The target is a protein segment listed as UDP-glucose, with the sequence: MAPVQVKKICCIGAGYVGGPTCAVIALKCPDIQVTIVDLNQARVDAWNSPDFALPIYEPGLVDVVKEARGRNLFFSTDVDKGIQEADLIFVSVNTPTKKSGVGAGLLLT

The starting minibinder is: EDERVEADLGGFILIFEYDEEEDVIKIYLKNKKTKEIEFIGQDPDIRIIIKNEDEIKEMKPKLKKR

In silico complex, binder last:
């Protein structure tokens, strides 16, 4: 069975997992539009900050955001538009647990 | 129950795989050319919805607790 072709991804939740994981997808797959949506305007503003004052620290994440943001990685509070446009929706809105994590691949790009 | 969801991103396959023993979804990118697979994240409470005209797949990886 062949995997479904996806051109646009929407991540609901710009938190600890959704932000970095989707940023890596955008970096490695430049032809894929990745939009991360969150109703929290302050969090979206931080992800969009011109001085890269991101709401989450991960080694290498700032470099990923610098390359991909504006190219094919976008942060928005317009949740309805993100959902309407997407081929794949990735919902990560809950508080991270001890089992939550992001891959070390950020350091190797 | 769906334990694995894959999406074709062109050069990579995006993989969500439920690990029942640890009760988490593990997220990978597979390079289609080299076949190398890279772990990019995990979380116990993720939902994945794939929309297209002929297929709607939903993965609800969190199992009910006793």
């Amino acid at each position: 069975m062949a995997p479904v072709q996806v051109k646009k991804i929407c991540c609901i939740g710009a938190g600890y997992v959704g932000g970095p994981t989707c940023a890596v997808i955008a970096l490695k797959c430049p032809d894929i539009q990745v939009t991360i949506v969150d109703l929290n305007q302050a969090r979206v503003d931080a992800w969009n900050s011109p001085d890269f004052a991101l709401p989450i620290y991960e080694p290498g994440l700032v470099d990923v955001v610098k390359e991909a943001r504006g190219r094919n990685l976008f942060f928005s509070t317009d949740v309805d538009k993100g959902i309407q446009e997407a081929d794949l929706i990735f919902v990560s809105v809950n508080t991270p647990t001890k089992k939550s994590g992001v891959g070390a691949g950020l350091l190797l790009t | 129950e769906d334990e694995r969801v894959e999406a074709d991103l062109g050069g990579f396959i995006l993989i969500f795989e439920y690990d029942e023993e640890e009760d988490v979804i593990k997220i990978y990118l597979k390079n289609k050319k080299t076949k190398e697979i890279e772990f990019i994240g995990q979380d116990p409470d993720i939902r994945i919805i794939i929309k297209n005209e002929d297929e709607i797949k939903e993965m609800k990886p969190k199992l009910k607790k006793r």

All structures here are computer models, and every effect on binding is predicted from them rather than measured.

The first variant carries F16L, and its predicted binding is stronger than that of the starting design. On the binder's second strand, leucine rests against target F90 just as phenylalanine did. The smaller side chain may let the surfaces settle better, though hydrogen bonds are both gained and lost elsewhere. This becomes the working design.

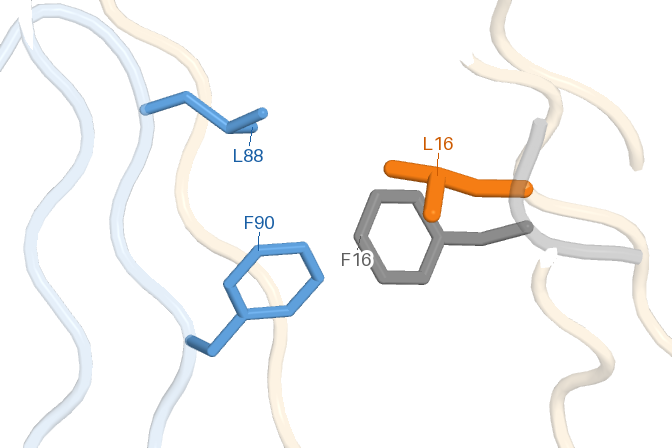
F16L beside target L88 and F90, with the old side chain gray, the new one orange and target residues blue. Throughout, dashed lines are the polar contacts of just the one model drawn; the discussion ignores those that don't recur across predictions.

With E6V, L14Y and I46V together, the binder is predicted to bind far more weakly than the working design. Binder Y14 reaches target L88, but position 6 loses its backbone hydrogen bond to target V4, and the shorter V46 keeps target F90 while losing V17 and S92. Any of the three could be responsible, and none is kept.

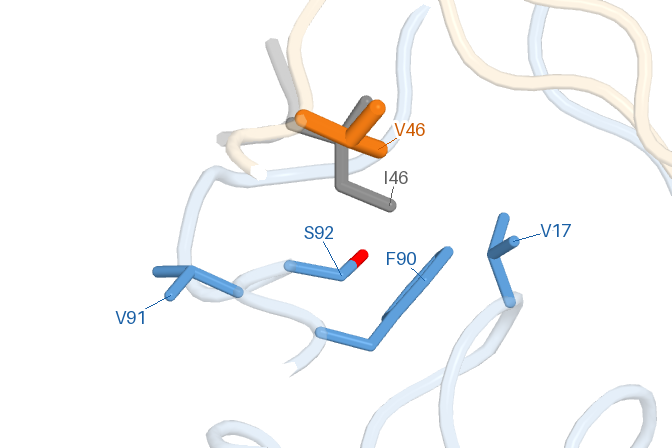
I46V with target V17, F90, V91 and S92.

For D45N, predicted binding stays put. The binder's loop aspartate lies against target N94, whereas the neutral asparagine only grazes target V91 and T97. The charge seems dispensable, and the working design is unchanged.

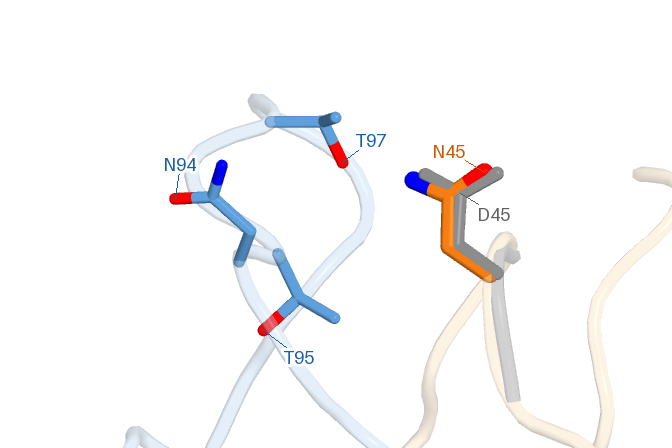
D45N near target N94, T95 and T97.

A7D is likely a setback in the model, and is dropped. Alanine on the binder's first strand touches target V6; aspartate meets target L88 instead, and binder E6 and D8 lose their backbone hydrogen bonds to target V4. A carboxylate probably sits poorly among these nonpolar side chains.

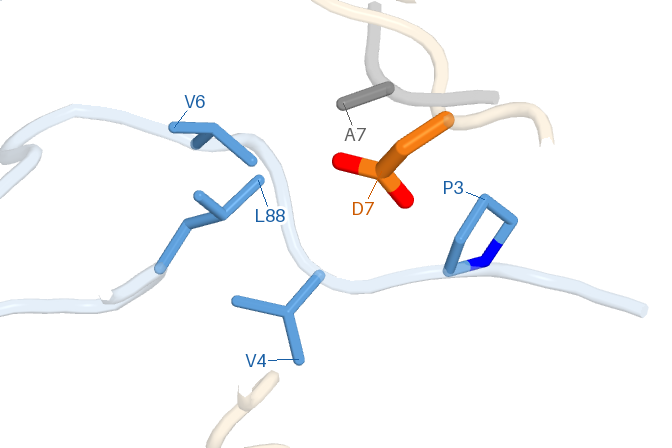
A7D with target P3, V4, V6 and L88.

The variant combining F39L, D43L and K51V is predicted to bind less tightly than the working design. The pose shifts: binder position 39 moves from target G103 to L107, and L43 gives up a hydrogen bond to target S92 while gaining nonpolar contacts. Valine also cannot reproduce binder K51's hydrogen bonds to the target backbone at I83, Q84 and A86. All three are discarded.

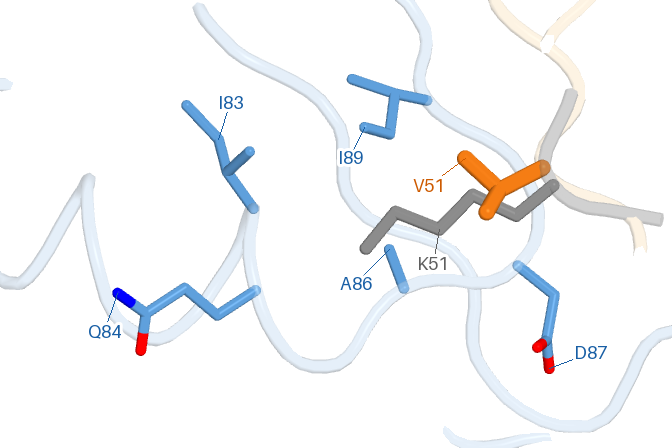
K51V beside target I83, Q84, A86, D87 and I89.

After A7E, the binder is expected to lose affinity relative to the working design. Like aspartate, glutamate trades target V6 for L88, and the same backbone pairing with target V4 disappears. Extra length evidently does not rescue an acid here, so alanine stays.

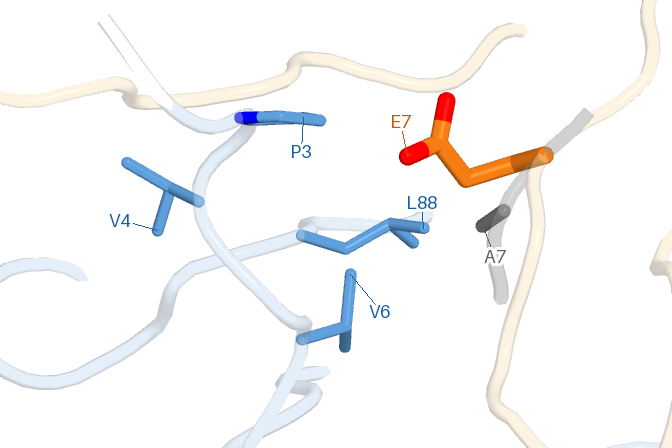
A7E with target P3, V4, V6 and L88.

Next come E6M, L29I and F39Y, and computed binding is far weaker than the working design's. The new side chains keep their respective target partners, P3, K28 and G103, but hydrogen bonds to target V4, T21 and S92 vanish. The contacts do not single out a culprit, and the set is dropped.

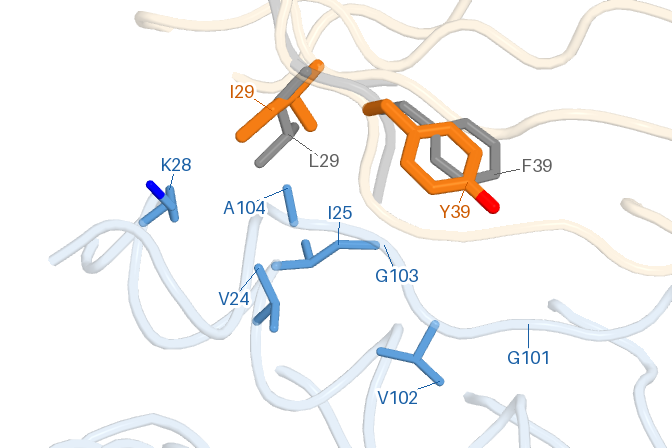
F39Y and L29I with target residues including I25, K28 and G103.

Given L14E, Q42V and K51V, the modelled binder binds far more weakly than the working design. Binder position 14 swaps a hydrophobic contact with target I25 for a charge held loosely among nonpolar residues. Binder V42 loses hydrogen bonds to target K99 and G101, and V51 again lacks those of the lysine side chain. Each is a plausible cost, and none is retained.

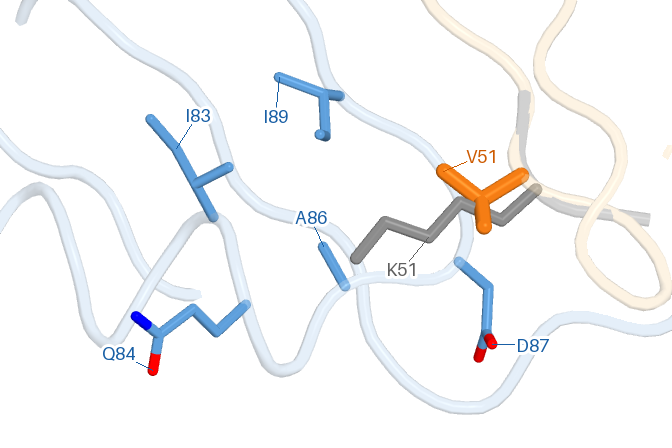
K51V with target I83, Q84, A86, D87 and I89.

For K51L alone, predicted binding goes down. Leucine preserves the backbone pairing with target D87 and touches target I89, but cannot donate side-chain hydrogen bonds to target I83, Q84 and A86. The lysine's ammonium group probably suits the carbonyls exposed at this helix end, and it remains in place.

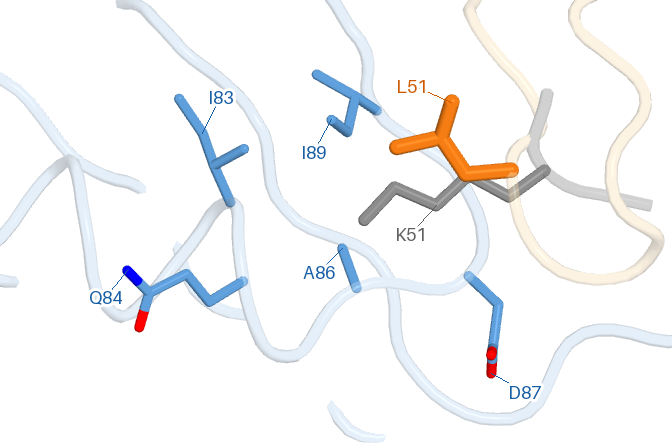
K51L with target I83, Q84, A86, D87 and I89.

K57I is likely an improvement, by prediction. Lysine on the binder's sixth strand has no stable partner, while isoleucine meets target M1, plausibly extending the hydrophobic interface. Binder D8 also regains a backbone hydrogen bond to target V6, and binder I48 contacts target L88. K57I joins F16L in the working design.

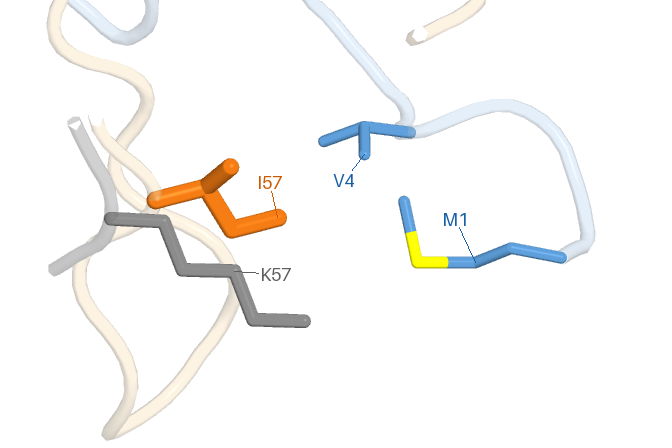
K57I near target M1 and V4.

The K35G variant is predicted to bind about as tightly as the working design. Neither residue at this binder position makes lasting contact with the target, which may explain why the side chain is expendable. The substitution is not adopted.

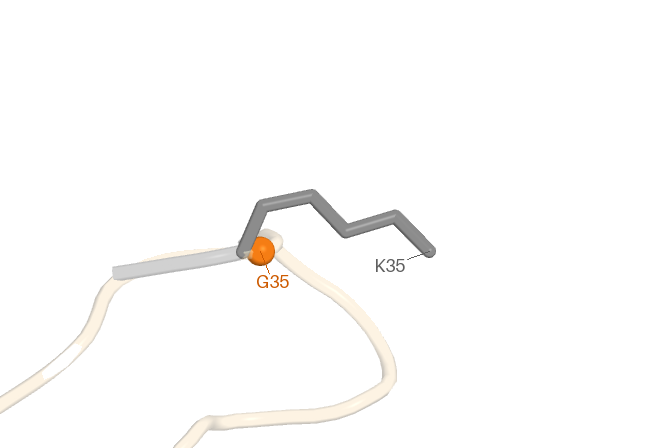
K35G, with no target residue near enough to draw.

After D45N, now alongside K57I, the expected affinity matches that of the working design. Asparagine again gives up the contact with target N94 and merely brushes nearby residues. The working design keeps its aspartate.

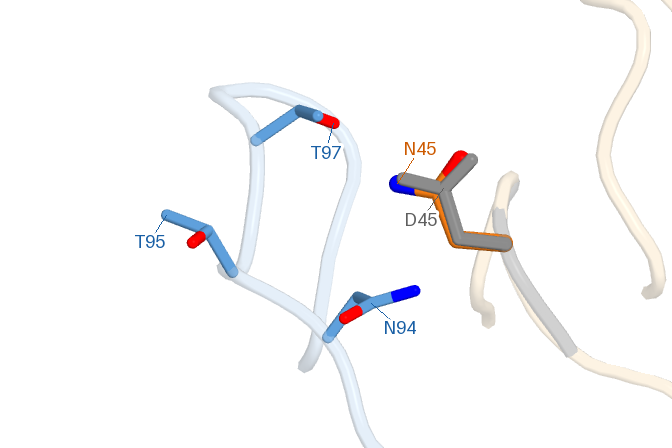
D45N beside target N94, T95 and T97.

The next variant combines A7D, I27V and I46E, and its predicted binding is far weaker than the working design's. Binder D7 and V27 still touch target V6 and T21, respectively, but E46 abandons target V17, F90 and S92. Charge at this largely hydrophobic site is a reasonable suspect, although A7D was already unfavorable alone. None is carried forward.

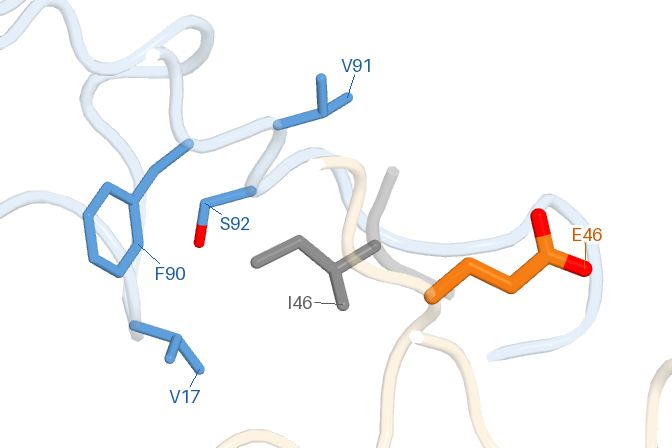
I46E with target V17, F90, V91 and S92.

With D45N, K64L and R66N, the binder is computed to bind more strongly than the working design. This time binder N45 both lies against target N94 and hydrogen-bonds to it. In the binder's previously unengaged tail, L64 just reaches that same residue, while N66 finds no partner. Since D45N alone was neutral, the gain seems to need one or both tail changes. All three enter the working design.

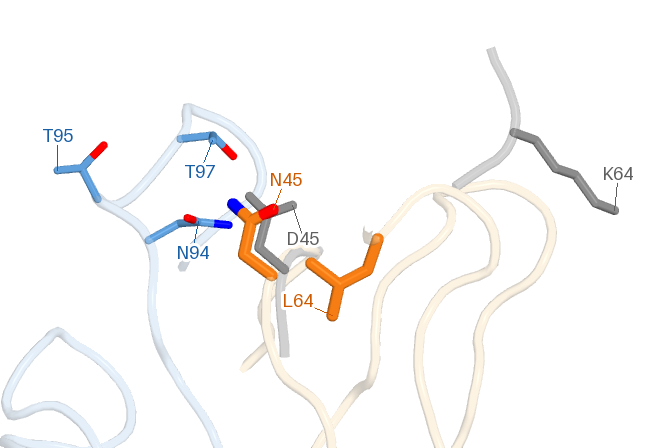
D45N and K64L near target N94, T95 and T97.

For E38Q, I40V and I57E, predicted binding goes down sharply. Binder position 38 exchanges its salt bridge with target K28 for a hydrogen bond to target T109. Binder V40 loses backbone hydrogen bonds to target T21 and G103, and E57 lets go of target M1. These losses cannot be weighed separately, and the set is discarded.

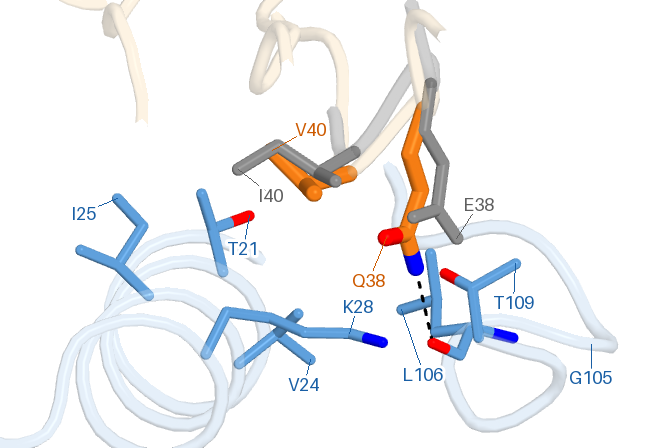
I40V and E38Q with target residues including T21, I25, K28 and T109.

F39L is likely a wash in the model. The binder's phenylalanine lies over target G103, while leucine only skims G103 and A104, suggesting that the ring contributes little. The working design stays as it is.

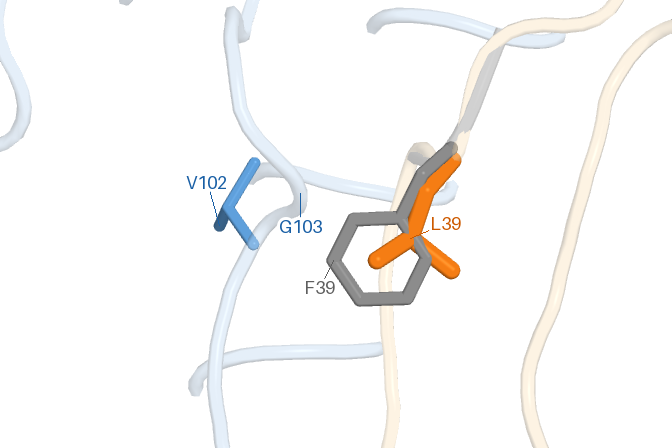
F39L beside target V102 and G103.

The E38T variant is predicted to hold the target about as tightly as the working design. Threonine loses the salt bridge to target K28 and scarcely reaches target G105, while binder F39 gains a backbone hydrogen bond to target A104. Either that compensates or the bridge is worth little. E38T is not kept.

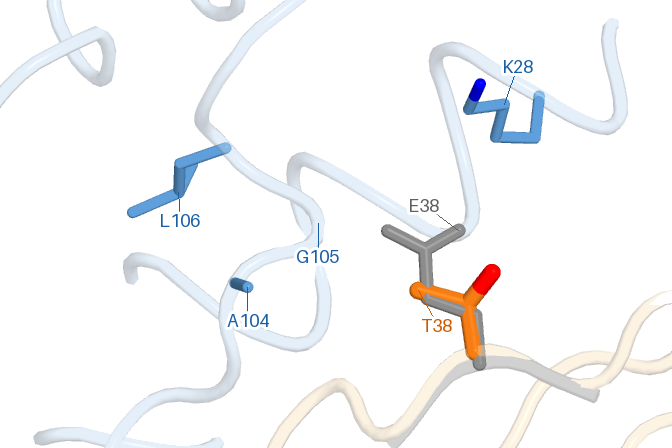
E38T with target K28, A104, G105 and L106.

The best design overall carries F16L, D45N, K57I, K64L and R66N, and is predicted to bind far better than the start, with a confidently modelled interface: EDERVEADLGGFILILEYDEEEDVIKIYLKNKKTKEIEFIGQDPNIRIIIKNEDEIIEMKPKLLKN

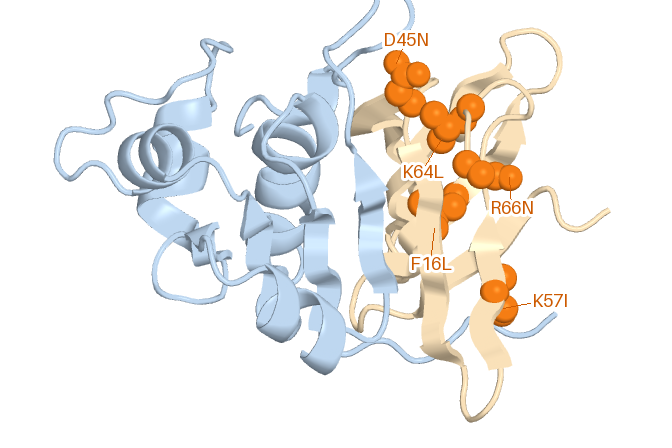
The final complex, with the target pale blue, the binder pale orange and substituted side chains as orange spheres.

The predictions favor a binder that pairs its backbone with the target's and fills the space alongside with hydrophobic side chains. Binder E6 and D8 bond to target V4; binder I40 and Q42 to target G103 and G101; and binder R47, I49 and K51 to target V91, I89 and D87.

Single substitutions give the clearest preferences: leucine over phenylalanine at binder position 16 against target F90, isoleucine at 57 against target M1, alanine over an acid at 7, and lysine at 51 to donate hydrogen bonds to the target backbone. Combined changes suggest, less firmly, keeping isoleucine at binder positions 40 and 46, and accompanying N45, which faces target N94, with L64 and N66.

The models disfavor acids at binder position 7, probably also at 14 and 46, and aliphatic replacements for K51. Binder positions 35, 38 and 39 appear more forgiving, each tolerating the one substitution tried there in isolation.